User: The target is Group-specific protein from Bacillaceae, possibly a single domain of it: MNFYIASGLDNKEIVRRVRDRLIAAGHVHTYDWTKNSRAMAVADLRAIGITERDAVKASDVILVLLPGGKGTHIELGIGIGLEKKIHLYSDKEIAVNTATTFYYLDQIDYYYGELESFITYIIDLYA

The starting design is an antibody Fv: VH: QVQLVQSGAEVKKPGASVKVSCKAFGYTFTSFEIHWVRQAPGQGLEWVGWIHPSVGVSNYAQKFQGRVTMTRDTSISTAYMELSRLRSDDTAVYYCARLRQPPPAFDIWGQGTMVTVSS VL: DIQMTQSPSSVSASVGDRVTIACRASESVYKFLNWYQQRPGKAPQLLIYAASRLESGVPSRFSGSGSGTDFTLTINSLQPEDFATYYCQQAKKSPTTFGGGTKLEIK

Predicted starting complex, target first:
Amino acid sequence: MNFYIASGLDNKEIVRRVRDRLIAAGHVHTYDWTKNSRAMAVADLRAIGITERDAVKASDVILVLLPGGKGTHIELGIGIGLEKKIHLYSDKEIAVNTATTFYYLDQIDYYYGELESFITYIIDLYA
Amino acid sequence: QVQLVQSGAEVKKPGASVKVSCKAFGYTFTSFEIHWVRQAPGQGLEWVGWIHPSVGVSNYAQKFQGRVTMTRDTSISTAYMELSRLRSDDTAVYYCARLRQPPPAFDIWGQGTMVTVSS
Amino acid sequence: DIQMTQSPSSVSASVGDRVTIACRASESVYKFLNWYQQRPGKAPQLLIYAASRLESGVPSRFSGSGSGTDFTLTINSLQPEDFATYYCQQAKKSPTTFGGGTKLEIK
Repeated sequence: MNFYIASGLDNKEIVRRVRDRLIAAGHVHTYDWTKNSRAMAVADLRAIGITERDAVKASDVILVLLPGGKGTHIELGIGIGLEKKIHLYSDKEIAVNTATTFYYLDQIDYYYGELESFITYIIDLYA
Repeated sequence: QVQLVQSGAEVKKPGASVKVSCKAFGYTFTSFEIHWVRQAPGQGLEWVGWIHPSVGVSNYAQKFQGRVTMTRDTSISTAYMELSRLRSDDTAVYYCARLRQPPPAFDIWGQGTMVTVSS
Repeated sequence: DIQMTQSPSSVSASVGDRVTIACRASESVYKFLNWYQQRPGKAPQLLIYAASRLESGVPSRFSGSGSGTDFTLTINSLQPEDFATYYCQQAKKSPTTFGGGTKLEIK
């Protein structure tokens, strides 16, 4: 399957770990934003935005690794609007007062716990 | 022991409404979606919709949109399904079920509530 | 919506027999496929989740297999308590949908 990983900029290491494990399992990473250089101009931001939007559109599955920032949640919204299968990962249960209502849509499968357990779960589901 | 206990059987006339309750025992009610599934006599299972008890967000099958309302009272760990403008083909057993995930499955079901709609 | 087709709609079998029940999805559901048992007058009960994982407390004579569009429930060495109706369910895409059921009757 084709997959996109949405997460915060501080989560590059866990994104790369998930990326590597899913590629090794035979899946296609649509775009690796962890390799982006720092954007210095509006044209650079536009190019990145187009690429990320199109990568979400090309994906079968969106993996959202919390915590995430504004960009992460915009990508979640694009995935929701396009009716993609979405897995929402957190290392601990999300408090209701910090959650968005969009986490609770029925196209969202959320997972709490160890990252390794989540990776194994995804690999088994899409084997 | 984990269980879901539903309200008793109802007999209604066409055009009326019915409200079925589903009380949760033995687990954290607000941590799991409650889904509603119905079964007409001698027929298969039909999904009606769900509610997430912690925030009260719900989603309904298109067939029931505008006629069904799902609510909850977290202080008594109870979910409700109200179906309005009843007609004879709404006659069915209505089940509530807990969604366990990941992966998603209905791991606990209520005993069912028979709703009979007759003139 | 994803249509789920079960076959056969009914099967007659004896205690000790091996029975297979098929479920087909109109599009890939990967391994988002569950099996439920419903005894007469009772609520459904979860048997198998994620296509092949046995629910706690379910006897090992039950097994599930498949991925994508084609799935099978197998019951080895039927027992008297296994005479029931069996439903598959896809849990990949909203709305979740069920197969039409397979009634397993004593011969």

How does it sit on the target?

Model: It has no reliably predicted position there. Every structure and outcome here reflects a computed view of the interface, not a laboratory measurement. Binder residues are marked VH or VL and numbered sequentially along each chain, not by an antibody scheme.

User: Is VL Phe32→Trp likely to strengthen binding?

Model: No, it is predicted to weaken it. The mutation enlarges an aromatic side chain in CDR-L1, but neither version settles on the target, so no contact explains the loss.

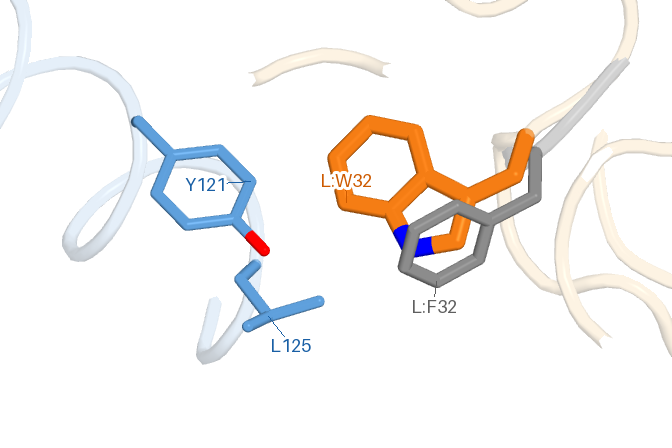
VL Phe32→Trp near target Tyr121 and Leu125, with the old binder laid onto the new pose, the old side chain gray, the new one orange and target residues blue. Here and below, any dashes link polar atoms that lie close in one sampled model; the text goes by what most predictions agree on, which may be fewer bonds.

User: Is VH Ser54→Arg a gain or a loss for binding?

Model: A predicted loss. A long, positive side chain replaces a small polar one in CDR-H2. The Fv's placement remains uncertain, and so does the cause.

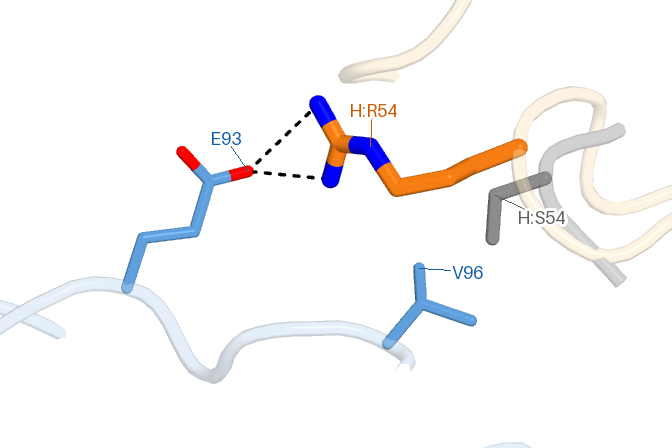
VH Ser54→Arg with target Glu93 and Val96.

User: Is VH Pro102→Arg likely to harm binding?

Model: Yes, harm is expected. Removing proline may loosen CDR-H3, though without a dependable pose that is a guess. The starting design remains the best design so far.

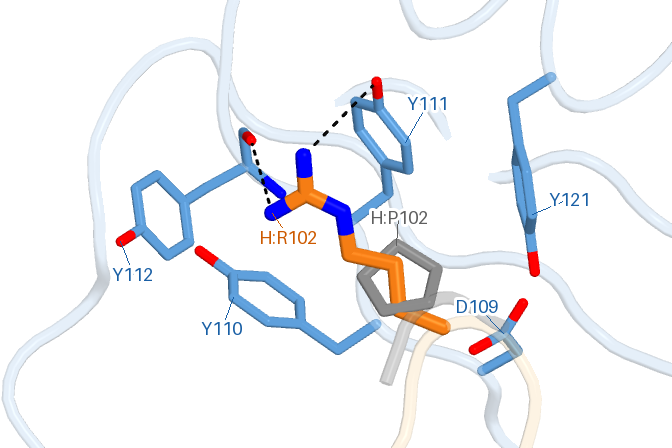
VH Pro102→Arg with target Asp109, Tyr110, Tyr111, Tyr112 and Tyr121.

User: Is VL Lys92→Phe likely to strengthen binding?

Model: Yes, the predicted gain is large. The Fv now takes a well-defined position, with this CDR-L3 residue lying against target Lys85 and Tyr126 and hydrogen-bonding to that lysine through its backbone. The old positive side chain may have been repelled by target Lys85, whereas a neutral ring can rest against both its hydrocarbon stem and the tyrosine. This mutant becomes the best design so far, and the mutation carries forward.

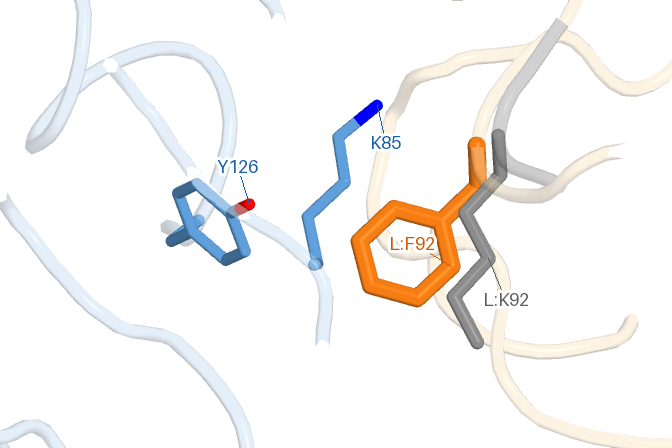
VL Lys92→Phe with target Lys85 and Tyr126.

User: On that background, is VH Leu99→Arg a gain or a loss?

Model: A gain, by the prediction. The leucine in CDR-H3 has no lasting contact with the target, while arginine forms a salt bridge with Asp109 on a target strand. Its length and positive charge probably let it use an acidic group that leucine cannot. The mutation joins VL Phe92 in the best design so far.

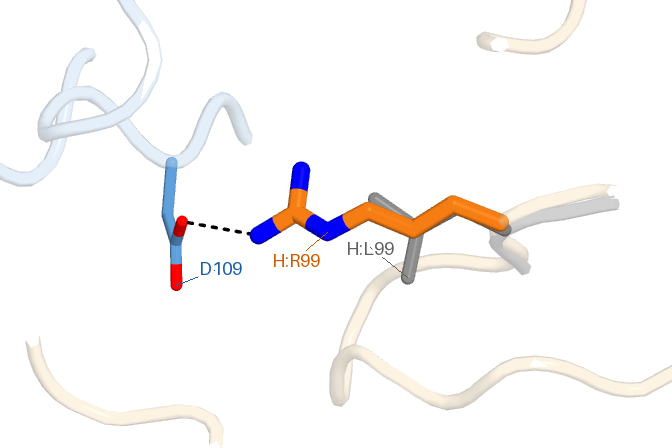
VH Leu99→Arg with target Asp109.

User: Is VH Ser54→Leu likely to be harmful?

Model: No, it is predicted to be neutral. Serine only grazes target Val96, and leucine rests against it more fully. Pairing hydrophobic side chains is chemically reasonable, but here it brings no clear benefit, so serine stays.

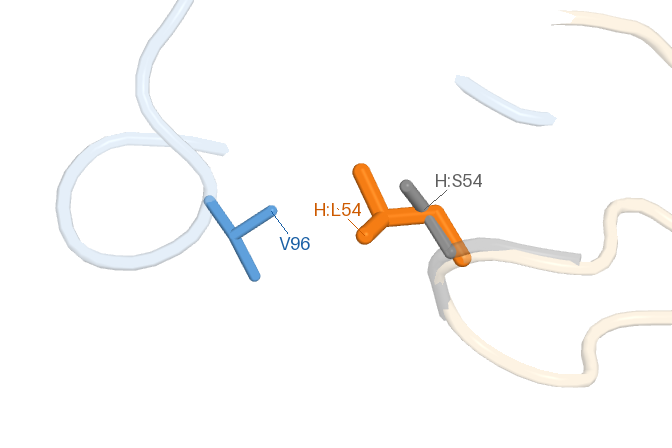
VH Ser54→Leu with target Val96.

User: Should VH Glu33→Val strengthen binding?

Model: No, modelled binding is about the same. Neither residue at this CDR-H1 position steadily touches the target, yet contacts shift elsewhere. VH Arg99 gives up its salt bridge with target Asp109 to lie against target Asp106 and hydrogen-bond to its backbone, and VL Phe32 reaches target Lys85. Meanwhile VH Val55 and VH Asn59 lose their packing with target Val96 and Asp106, respectively. These changes may cancel out, and glutamate stays.

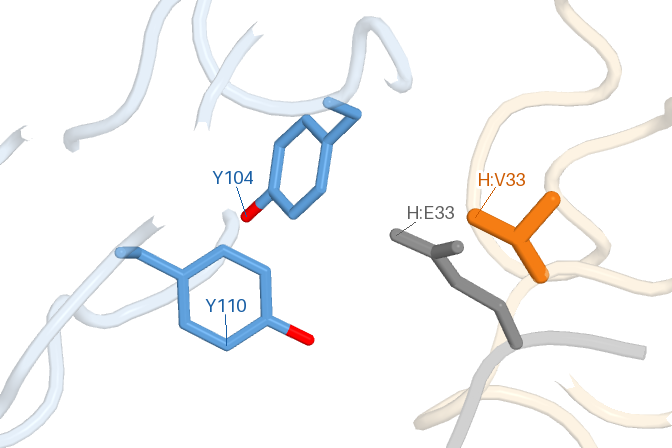
VH Glu33→Val with target Tyr104 and Tyr110.

User: Would you call VH Pro102→Trp a gain or a loss?

Model: A loss in predicted binding. Proline nestles against target Tyr111 and Tyr121. Tryptophan keeps those partners, adds target His87, Ile122 and Leu125, and hydrogen-bonds to the backbone of target Tyr110, while VL Lys31 picks up target Ala127. The added contacts do not explain the decline. Since arginine also fares worse here, proline may matter for holding the loop's shape, and it is retained.

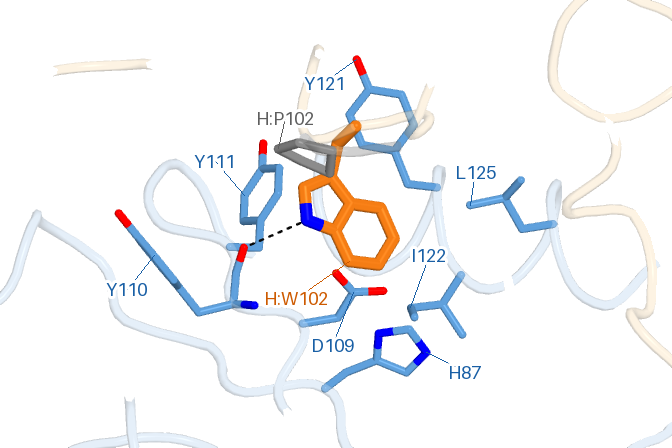
VH Pro102→Trp with target His87, Tyr110, Tyr111, Tyr121, Ile122 and Leu125.

User: Is VL Lys31→Arg likely to hurt binding?

Model: No, it computes as neutral. This CDR-L1 lysine leans on Leu125 in a target helix, and their backbones share a hydrogen bond. Arginine preserves that arrangement and the charge, adding a hydrogen bond to the backbone of target Asp124 with no evident payoff. Lysine stays.

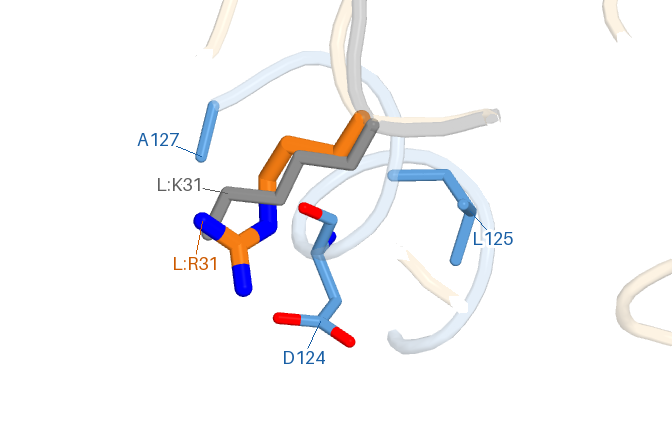
VL Lys31→Arg with target Asp124, Leu125 and Ala127.

User: Is VH Val57→Ile likely to tighten binding?

Model: No, little change is expected. Valine in CDR-H2 already meets target Tyr104, and the slightly longer isoleucine also reaches target Thr101. The smaller hydrophobic side chain seems sufficient and is kept.

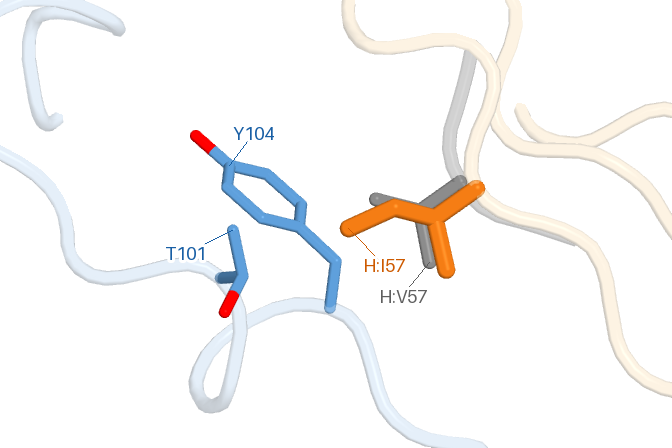
VH Val57→Ile with target Thr101 and Tyr104.

User: Does VL Lys31→Val come out as a gain or a loss?

Model: A large predicted loss. With lysine, the loop has its packing and backbone hydrogen bond to target Leu125; with valine, the Fv can no longer be placed reliably. Valine is short, uncharged and branched next to the backbone, and any of those features might unsettle this pairing. The mutant is set aside.

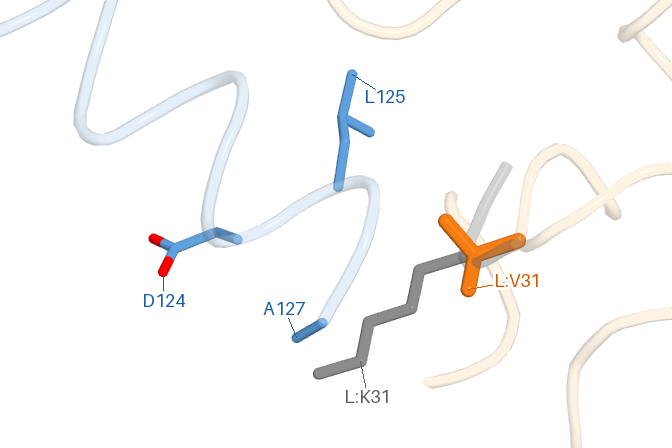
VL Lys31→Val with target Asp124, Leu125 and Ala127.

User: Is VL Ser94→Arg likely to be harmful?

Model: No, it is predicted to help. Serine in CDR-L3 touches and hydrogen-bonds to Asp106 in a target loop. Arginine stays in contact but loses that bond, while VH Gln101 gains one to the backbone of target Tyr110. The benefit may come from this new bond or from positive charge near the aspartate, although no salt bridge appears there. The best design so far now carries VL Arg94 along with VL Phe92 and VH Arg99.

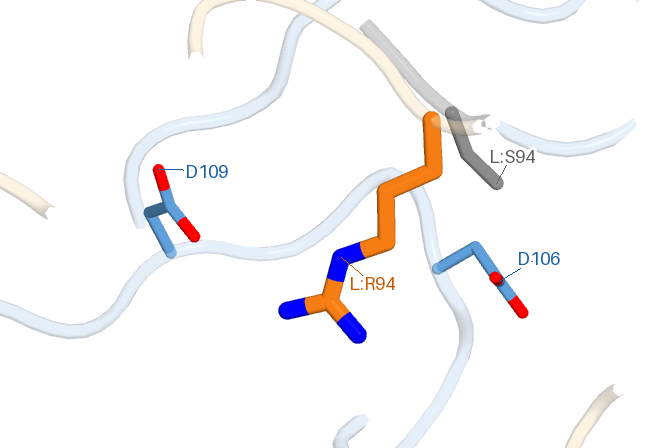
VL Ser94→Arg with target Asp106 and Asp109.

User: Is VH Pro103→Ile likely to strengthen binding?

Model: No, modelled binding weakens. Isoleucine keeps proline's contact with target Tyr121 and adds target Leu125. The backbone of VH Pro102 gains a hydrogen bond to target Tyr121, but VH Gln101 loses its bond to target Tyr110. This suggests that CDR-H3 shifts unfavorably without the rigid proline, which stays.

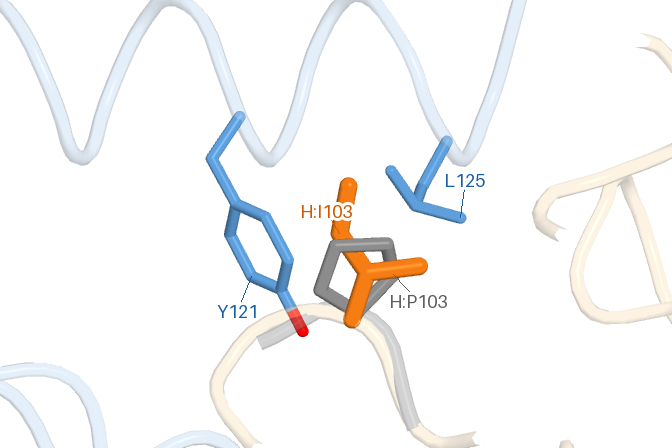
VH Pro103→Ile with target Tyr121 and Leu125.

User: With VL Arg94 present, is VL Lys31→Arg a gain or a loss?

Model: Seemingly neither; the prediction is a wash. Arginine again keeps lysine's interactions with target Leu125 and bonds to the backbone of target Asp124. This time VH Pro103 also touches target Leu125, but the best design so far is unchanged.

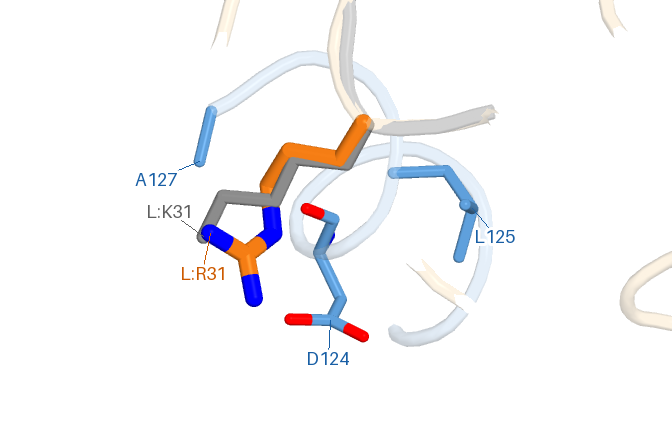
VL Lys31→Arg with target Asp124, Leu125 and Ala127.

User: Is VL Lys31→Tyr likely to harm binding?

Model: Yes, it is computed to be harmful. Tyrosine retains the backbone bond and packing with target Leu125 and adds target Ala127, while VL Arg94 gains a salt bridge with target Asp106. Those contacts do not account for the loss. With arginine tolerated and both valine and tyrosine worse, the position seems to prefer a long, flexible, positive side chain. Lysine stays.

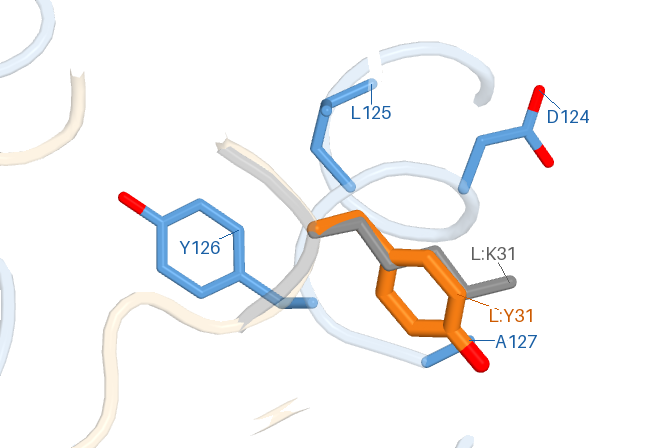
VL Lys31→Tyr with target Asp124, Leu125, Tyr126 and Ala127.

User: Is VL Phe32→Ile likely to improve binding?

Model: No, weaker binding is expected. Phenylalanine fits against target His87, Leu125 and Tyr126, and isoleucine loses the histidine. A flat ring probably spans this patch better, so phenylalanine stays. Tryptophan's loss in the starting design hints that a larger ring is no substitute.

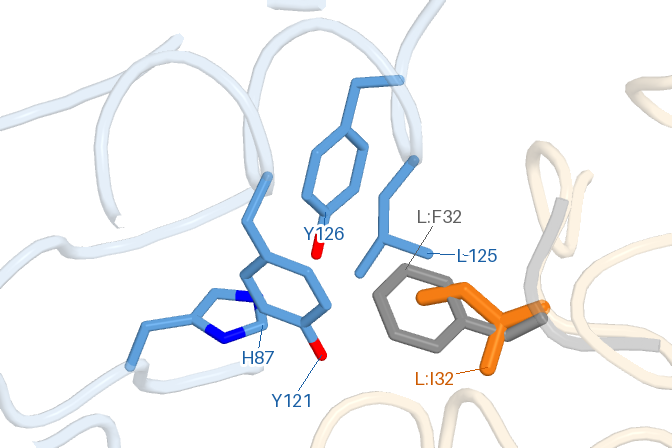
VL Phe32→Ile with target His87, Tyr121, Leu125 and Tyr126.

User: Which design is best overall?

Model: The one combining VL Lys92→Phe, VH Leu99→Arg and VL Ser94→Arg. It has a confidently modelled interface and is predicted to bind far better than the start.

Its sequence is: VH: QVQLVQSGAEVKKPGASVKVSCKAFGYTFTSFEIHWVRQAPGQGLEWVGWIHPSVGVSNYAQKFQGRVTMTRDTSISTAYMELSRLRSDDTAVYYCARRRQPPPAFDIWGQGTMVTVSS VL: DIQMTQSPSSVSASVGDRVTIACRASESVYKFLNWYQQRPGKAPQLLIYAASRLESGVPSRFSGSGSGTDFTLTINSLQPEDFATYYCQQAFKRPTTFGGGTKLEIK

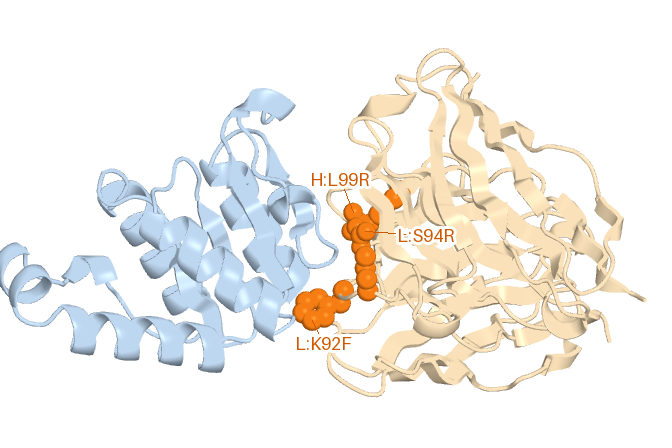
The whole final complex, with the target pale blue, the binder pale orange and side chains that differ from the start as orange spheres.

User: What does this target want from a binder?

Model: The predictions favor aromatic rings around target Tyr126, supplied by VL Tyr30, Phe32 and Phe92, with the last giving the largest gain. Nearby, they favor lysine or arginine at VL position 31, whose backbone pairs with target Leu125. VL Arg53 adds a salt bridge with target Asp124.

They also favor arginine facing the target's other interface aspartates: VH Arg99 at Asp109, despite the like charge of target Lys85 close by, and VL Arg94 at Asp106. VH Trp50 and Asn59 hydrogen-bond to target Asp106 too, while VH His52, Val55 and Val57 cover target Tyr104. In CDR-H3, compact, rigid VH Pro102 and Pro103 suit the surface around target Tyr121, with VH Gln101 bonding to the backbone of target Tyr110.

The predictions argue against replacing those prolines with bulkier residues, and against valine or tyrosine at VL 31, isoleucine or tryptophan at VL 32, lysine at VL 92 and, on the evidence of the starting design, arginine at VH 54. They favor matching shape and charge while preserving the loops, since extra contacts alone often leave predicted binding unchanged or worse.